Shaping a minibinder for pyridoxine 5'-phosphate synthase

The target is pyridoxine 5'-phosphate synthase, an enzyme of vitamin B6 synthesis, from a candidate division Zixibacteria bacterium. The site consists largely of loops and strands, with a few helical positions.

The target sequence: MSHGDGDVALLSVNLDGVAALREVRKLKEPDPAQATVLAELAGAEGIVIQLRRDRKYVRDRDLYILREVVKSKLTIEIPPTDDLIERVIEVKPSMVTFVADHADSDAPVSGIDFNSAPVDFSSIAVRFKGVGVGVCFMVEPDANAVKGATRAGADAVLLSCSAFSEAQTLEEAQRELDRIDSSAQAAAKAGLAVYAGRGIDYRNIPALNELNLIDEFFIGNAIISRAILCGFEQAVKDMLALLQTTGK

The starting binder, 63 residues forming two helices: SRREEIARAFRRFRRLARIPLRPIAAAIEEGPDDPDELAEIVRRNLEWLARLAARFRRSVRRA

The predicted pose of the binder on its target:
């Protein structure tokens, strides 16, 4: 109770799962725009969606609707393909987050590998910054990846917590947490905003929050899964309460 | 300590605030031709910045 709000990490709610459920039957519901209103009323500081190459879940029209509805901030995650880049430049969200290009895979999204991607991220970052869009790269928790993001002109990094969340032993979980800790320190030292996402849930977030280095958590599936049982606004409030009461 | 808590809050604020500040500065310097678009860019980012600042101010007041 001695901590002020400025010392508490922010929450962005990822609505990809809302779009996915809508697309199972190609219906109008559940509606990402309605979920946005509830998330923001609950206290979320941002909204996140991914536009995939295949448009399997989030559709182009969702971007424009959410651009109008979101009061907090809108982040759009994309692989770095020309058509998606052009679309997001047109929408002008608050931030763009680049994720690895998995053209025809349902596999979980992975971080950018600056050593192997045939993409001029510096040039792309200049384009987004020129239209007022902040630039974030999702990376695996590795100091070299953070350096790559810095050289590419990042404003932020999104540290993937997938390996931490999927760890099979306490020893493995601790090693992955240490990697996140080291990467977050490097990113903060470089002056980047430090985000964490992928695999974060109500059970594992206290350990991440206790690092006191994550500026904002990006959480989707865990909140949506809980919301099915207790309601969306309550699920968001429950996550915010954990951020306010854990750590230190 | 209170000093350490305020310092952490300020570093977070500084890292986060850079993001909305850039569009505001760009809009003032060489904004779009459409006055309504210019005003909306400025409004959205000022509101974002204000929310970040309010969080930092609460840390200073409570600590």
């Amino acid at each position: 109770m001695s901590h002020g709000d400025g010392d508490v990490a922010l929450l962005s709610v990822n609505l990809d799962g809302v779009a996915a459920l809508r697309e199972v039957r190609k219906l109008k519901e559940p509606d990402p725009a309605q979920a946005t209103v509830l998330a923001e009323l609950a206290g979320a500081e941002g909204i996140v969606i991914q536009l995939r190459r295949d448009r399997k879940y989030v559709r182009d029209r969702d971007l424009y609707i959410l651009r109008e509805v979101v009061k907090s901030k809108l982040t759009i995650e994309i692989p770095p393909t020309d058509d998606l880049i052009e679309r997001v430049i047109e929408v002008k969200p608050s931030m763009v987050t680049f994720v690895a290009d998995h053209a025809d895979s349902d596999a979980p999204v992975s971080g950018i590998d600056f050593n192997s991607a045939p993409v001029d991220f510096s040039s792309i970052a200049v384009r987004f910054k020129g239209v007022g869009v902040g630039v974030c790269f999702m990376v695996e928790p590795d100091a070299n990846a953070v350096k790559g993001a810095t050289r590419a002109g990042a404003d932020a990094v999104l540290l993937s917590c997938s390996a931490f969340s999927e760890a099979q032993t306490l020893e493995e979980a601790q090693r992955e947490l240490d990697r996140i800790d080291s990467s977050a320190q490097a990113a903060a030292k470089a002056g980047l905003a430090v985000y964490a996402g992928r695999g974060i849930d109500y059970r594992n977030i206290p350990a991440l929050n206790e690092l006191n280095l994550i500026d904002e958590f990006f959480i989707g599936n865990a909140i949506i899964s809980r919301a099915i049982l207790c309601g969306f606004e309550q699920a968001v409030k429950d996550m915010l309460a954990l951020l306010q009461t854990t750590g230190k | 300590s209170r000093r350490e808590e305020i310092a952490r809050a300020f570093r977070r604020f500084r890292r986060l605030a850079r993001i909305p500040l850039r569009p505001i500065a760009a809009a003032i310097e060489e904004g779009p031709d459409d006055p309504d678009e210019l005003a909306e860019i400025v409004r959205r980012n000022l509101e974002w910045l204000a929310r970040l600042a309010a969080r930092f101010r609460r840390s200073v007041r409570r600590a």

All structures and binding effects here are computed, and none has been tested in an experiment. Every change is made in the binder, and each round builds on the best design so far and is compared with it.

What happens with arginine 8 to valine, phenylalanine 56 to glutamine and arginine 58 to threonine? Computed binding drops sharply, and no reliable pose emerges. The arginines had formed salt bridges with the target's Asp7 and Asp5, while Phe56 only grazed it. Losing both charge pairs is a plausible cause.

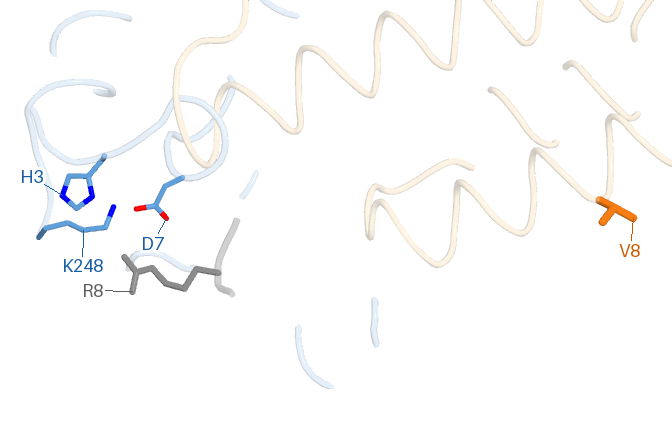
Arginine 8 to valine on the earlier pose, with the old side chain gray, the new one orange and the target's His3, Asp7 and Lys248 blue. These views use one predicted model apiece and draw its polar contacts as dashes; the text counts only contacts that most of the models share.

How about leucine 16 to methionine and arginine 58 to lysine? Predicted affinity holds about level, and the starting design stays. Methionine keeps leucine's contact with the target's Asp215 and also reaches Leu10. Lysine trades the salt bridge to the target's Asp5 for packing there and a hydrogen bond to Ser2. Both preserve the side chain's character, which may explain the tie.

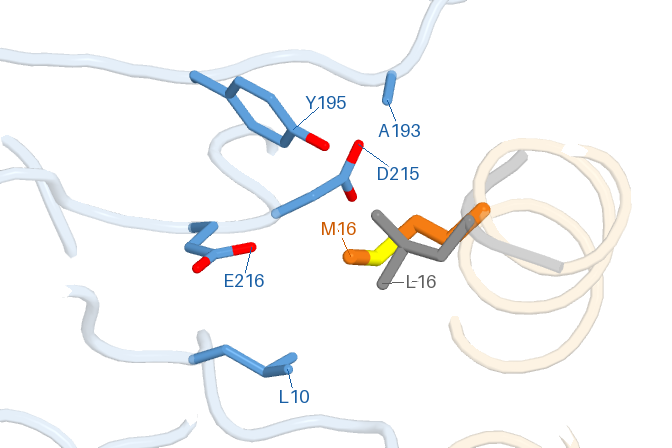
Leucine 16 to methionine near the target's Leu10, Tyr195 and Asp215.

What do arginine 22 to asparagine and arginine 55 to histidine do? Predicted affinity rises, and both changes carry forward. Arg22 had paired with the target's Asp155 but sat beside its positive Lys129. Neutral asparagine hydrogen-bonds to Asp155 without that likely repulsion. Histidine gives up Arg55's salt bridge to the target's Glu45 but still reaches Leu10 and the Val8 backbone. The binder's Arg12 also gains a salt bridge to the target's Asp7. Neither change can be credited alone.

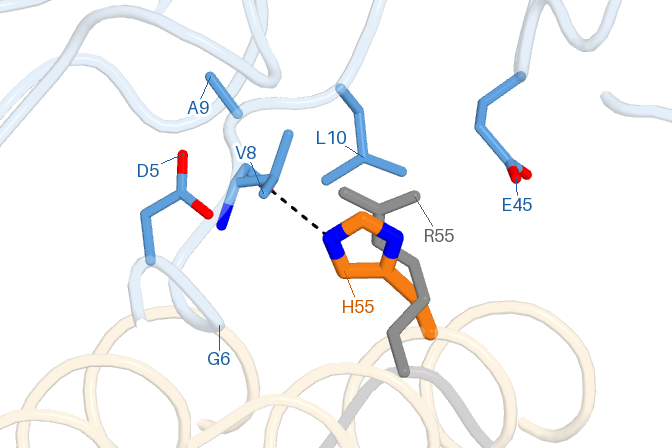
Arginine 55 to histidine near the target's Val8, Leu10 and Glu45.

Where do glutamate 5 to lysine and arginine 11 to alanine lead? The design is far less likely to bind, by the model, and has no dependable placement. Glu5 only brushed the target's Asp5 to Asp7 stretch and Lys248, and Arg11 had no lasting contact, so the contacts leave this unexplained.

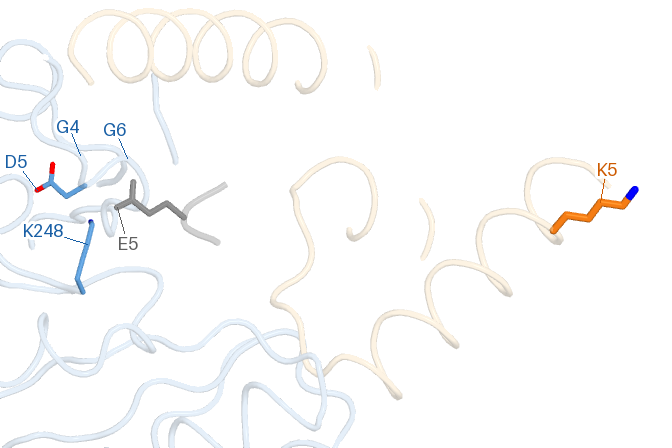
Glutamate 5 to lysine on the earlier pose, near the target's Asp5 and Lys248.

And glutamate 30 to tyrosine, glycine 31 to threonine and alanine 63 to threonine? Computed binding goes down steeply, with the pose uncertain. The originals lay just within reach of the target's Val126, Gly130 and Gly6. Since glycine allows tight turns, replacing it might strain the loop between the binder's helices.

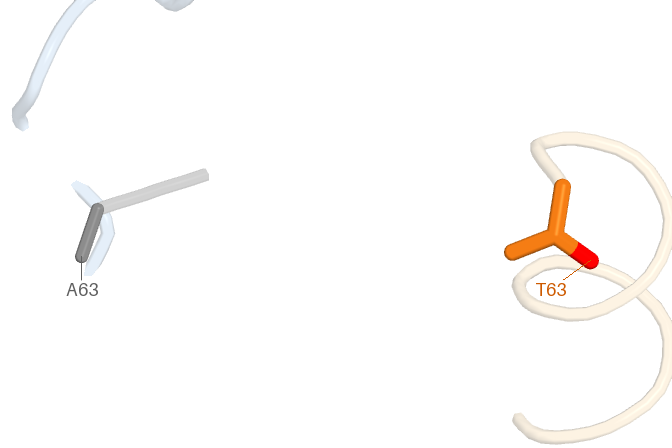
Alanine 63 to threonine on the earlier pose, with no target residue close enough to draw.

What follows from leucine 16 to aspartate, asparagine 45 to leucine and serine 59 to aspartate? Predicted affinity falls a long way, and the model cannot settle on a pose. Leu16 had rested against the target's Tyr195 and Asp215, an awkward place for another negative charge. Asn45 and Ser59 had hydrogen-bonded to the target backbone at Gly132 and Gly6, which leucine's side chain cannot do.

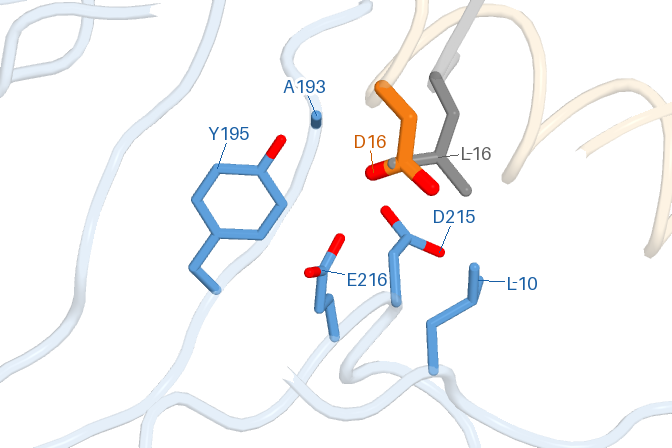
Leucine 16 to aspartate on the earlier pose, near the target's Tyr195 and Asp215.

How do proline 32 to isoleucine, leucine 52 to tryptophan and histidine 55 to methionine fare? By the model, binding becomes much less likely, and no pose is trustworthy. His55 had hydrogen-bonded to the target's Val8 backbone, a role methionine fills poorly. Leu52 lightly met the target's Leu10, where tryptophan may be too bulky, and the binder's loop loses a rigid proline.

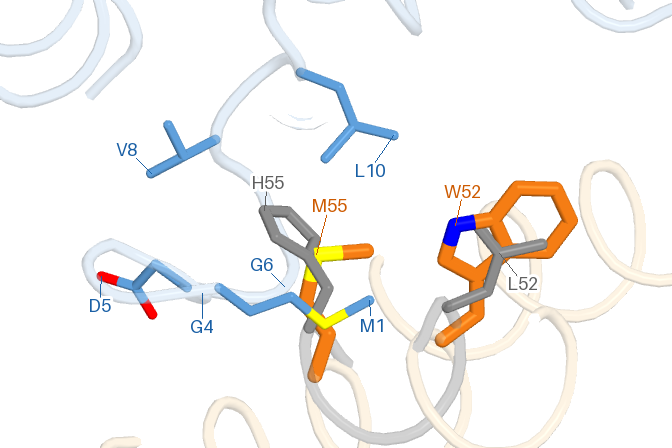
Histidine 55 to methionine and leucine 52 to tryptophan near the target's Val8 and Leu10.

What about arginine 12 to asparagine, arginine 18 to leucine and histidine 55 to phenylalanine? Computed binding plunges, leaving no credible pose. Arg12 had bridged the target's Asp7 and Asp215 and bonded to its backbone at Val8 and Ile214, a network that short, neutral asparagine is unlikely to hold. The other changes remove hydrogen-bonding groups facing the target's Gly191 and Val8.

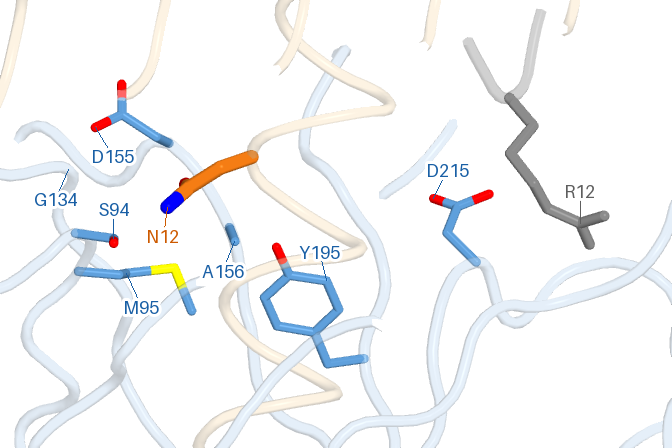
Arginine 12 to asparagine on the earlier pose, with the target's Asp155, Tyr195 and Asp215.

What comes of leucine 16 to phenylalanine, isoleucine 19 to aspartate and proline 32 to glutamine? Predicted affinity falls heavily, and the placement is unresolved. Ile19 had lain against the target's Asp155 and Ala193, so aspartate would swap nonpolar packing for likely repulsion. Phenylalanine may also crowd the target's Tyr195, while Pro32 had only skimmed the surface.

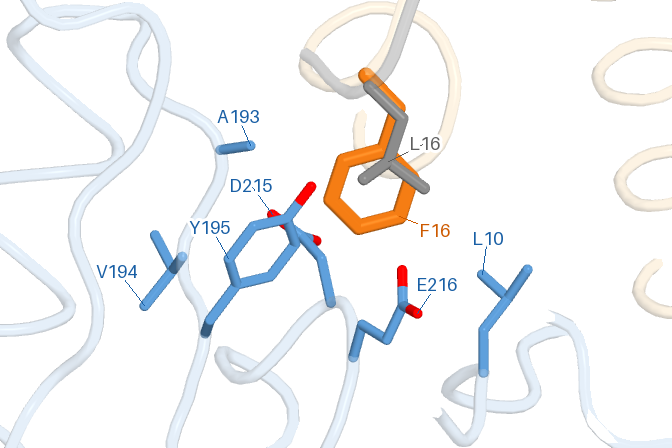
Leucine 16 to phenylalanine on the earlier pose, near the target's Ala193, Tyr195 and Asp215.

What if glutamate 5 to lysine comes with glutamate 30 to histidine? Computed binding goes far down, without a convincing pose. Both glutamates made only marginal contacts. Lys5 has now appeared in two large losses. One guess is that Glu5 helps stabilize the binder's own arginine-rich helix.

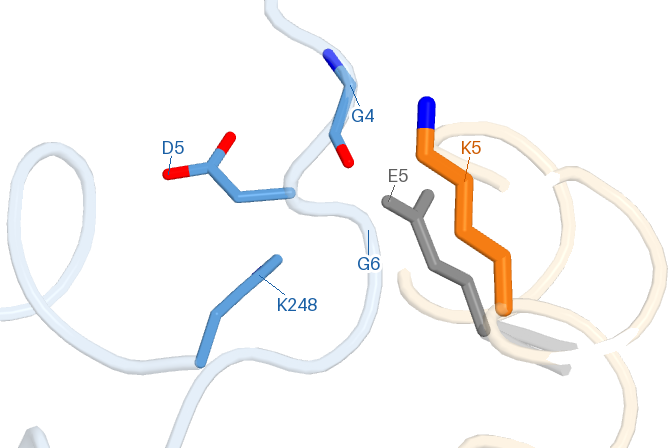
Glutamate 5 to lysine on the earlier pose, beside the target's Gly4, Asp5, Gly6 and Lys248.

How does the design respond to isoleucine 41 to histidine, arginine 58 to histidine and arginine 62 to glutamine? The model rates it much less likely to bind and cannot place it with confidence. Ile41 had covered the target's Val131 and Gly132, and Arg58 had been paired with Glu45. Histidine, polar and mostly uncharged, probably suits neither job. Arg62 was peripheral.

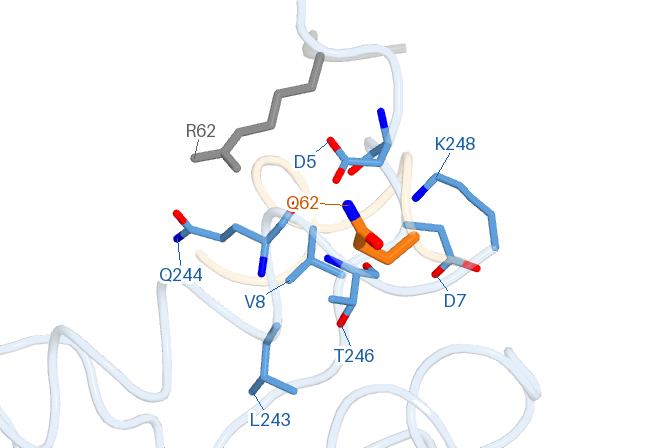
Arginine 62 to glutamine on the earlier pose, near the target's Asp5, Asp7 and Val8.

What results from glutamate 5 to serine, arginine 18 to lysine and isoleucine 19 to glycine? Predicted affinity drops steeply. The binder shifts, none of the new residues holds a stable contact, and its Arg12 loses the bridge to the target's Asp7. Glycine removes the side chain that met the target's Asp155 and Ala193 and may also loosen the helix.

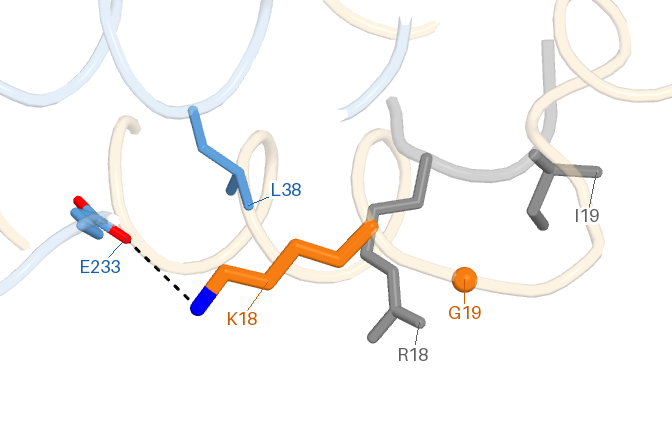
Isoleucine 19 to glycine and arginine 18 to lysine, with the old binder laid onto the new pose and the target's Leu38 and Glu233 drawn.

And arginine 15 to aspartate, arginine 18 to lysine and arginine 51 to lysine? Computed binding goes down by a wide margin. The lysines keep hydrogen bonds to the target backbone at Gly191 and Lys71, though the one to Ser72 is lost. Arg15's salt bridge to the target's Asp215 becomes an encounter between like charges, the likeliest culprit.

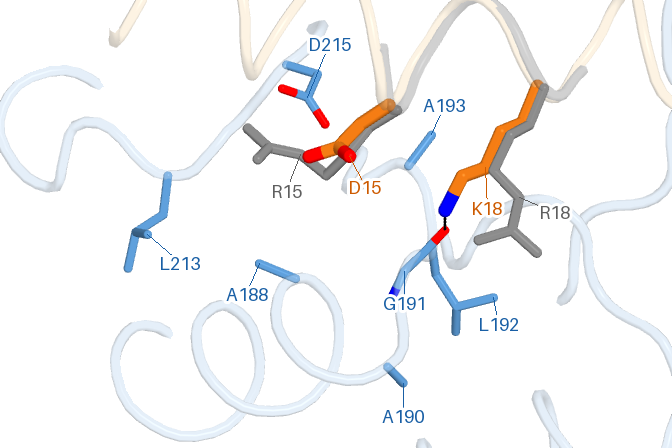
Arginine 15 to aspartate and arginine 18 to lysine near the target's Gly191, Leu192 and Asp215.

What do glycine 31 to histidine and arginine 62 to serine bring? Modelled binding is far less likely, and the pose is in doubt. Both originals had only fleeting contacts, which explain little, though this again replaces the binder's loop glycine.

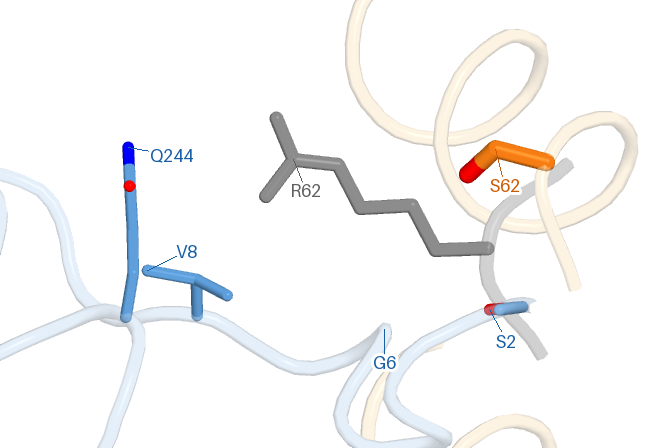
Arginine 62 to serine on the earlier pose, near the target's Gly6 and Val8.

How about alanine 26 to glutamine, arginine 44 to leucine and serine 59 to aspartate? Predicted affinity falls. Glutamine extends alanine's contact with the target's Lys129 to Val126 and Gly130, and leucine removes a positive charge beside its Arg67. But Asp59 loses serine's bond to the target's Gly6 and sits against Asp7, which also loses its bridge to the binder's Arg12. That disruption may outweigh any gains.

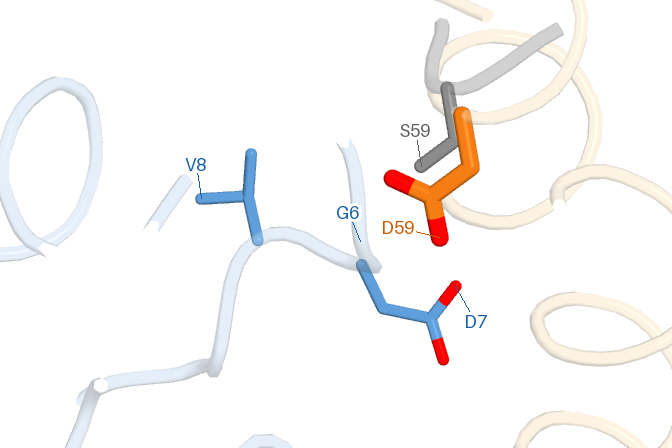
Serine 59 to aspartate beside the target's Gly6, Asp7 and Val8.

What happens with arginine 15 to glutamate and serine 59 to alanine? Computed binding sinks sharply. Glutamate loses the salt bridge to the target's Asp215 and the packing on Ala188 and Leu192. Alanine still touches the target's Gly6 but loses the hydrogen bond. Both acids tried at binder position 15 accompany large losses, suggesting it needs a positive charge.

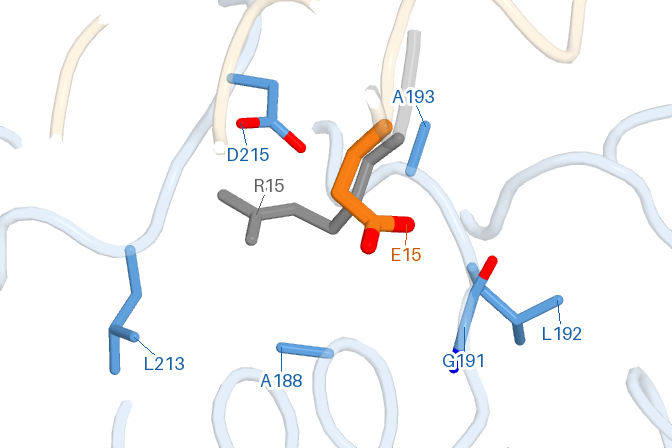
Arginine 15 to glutamate near the target's Ala188, Leu192 and Asp215.

Where do arginine 11 to alanine, proline 23 to valine and asparagine 45 to glutamine lead? Predicted affinity rises, and all three changes are kept. Position 11 still has no steady contact. Valine retains only Gly132 of proline's target contacts, and glutamine preserves the hydrogen bond to that residue's backbone. Elsewhere, the binder's Arg8, Arg12 and Glu30 gain contacts with the target's Asn212, Asp215 backbone and Val126. Removing a helical proline may help seat the binder, though no change is isolated. Ala11 being tolerated here casts more suspicion on Lys5 in their earlier pairing.

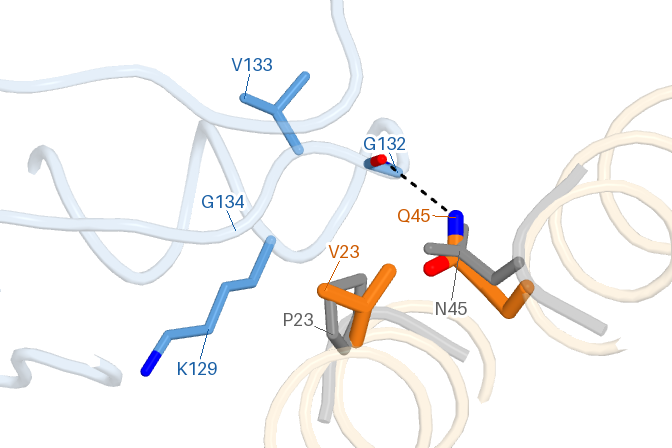
Proline 23 to valine and asparagine 45 to glutamine near the target's Lys129, Gly132 and Val133.

That design is the best overall, with Ala11, Asn22, Val23, Gln45 and His55. Its modelled interface is confident, and its predicted affinity is far above the starting design's.

The final sequence: SRREEIARAFARFRRLARIPLNVIAAAIEEGPDDPDELAEIVRRQLEWLARLAAHFRRSVRRA

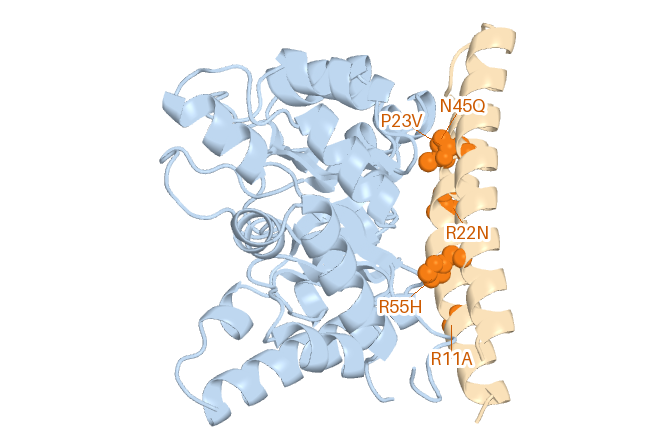
The final complex, with the target pale blue, the binder pale orange and the side chains that differ from the start as orange spheres.

For this target, the predictions favor positive side chains facing its acids: binder Arg8 and Arg12 at Asp7, Arg12 and Arg15 at Asp215, and Arg58 at Glu45. They favor medium-sized nonpolar residues at binder positions 16, 19 and 41, against the target's Leu10, Met95, Ala193 and Val131, alongside the untested Trp48 over Met95. Hydrogen-bond donors at binder positions 18, 45, 51, 55 and 59 engage the target's backbone, and a neutral amide at 22 suits the spot between its Asp155 and Lys129.

The predictions discourage acids at binder positions 15, 16, 19 and 59, lysine at 5, and replacing the loop's Gly31 or Pro32. Since changes always came in groups, each of these preferences is an inference.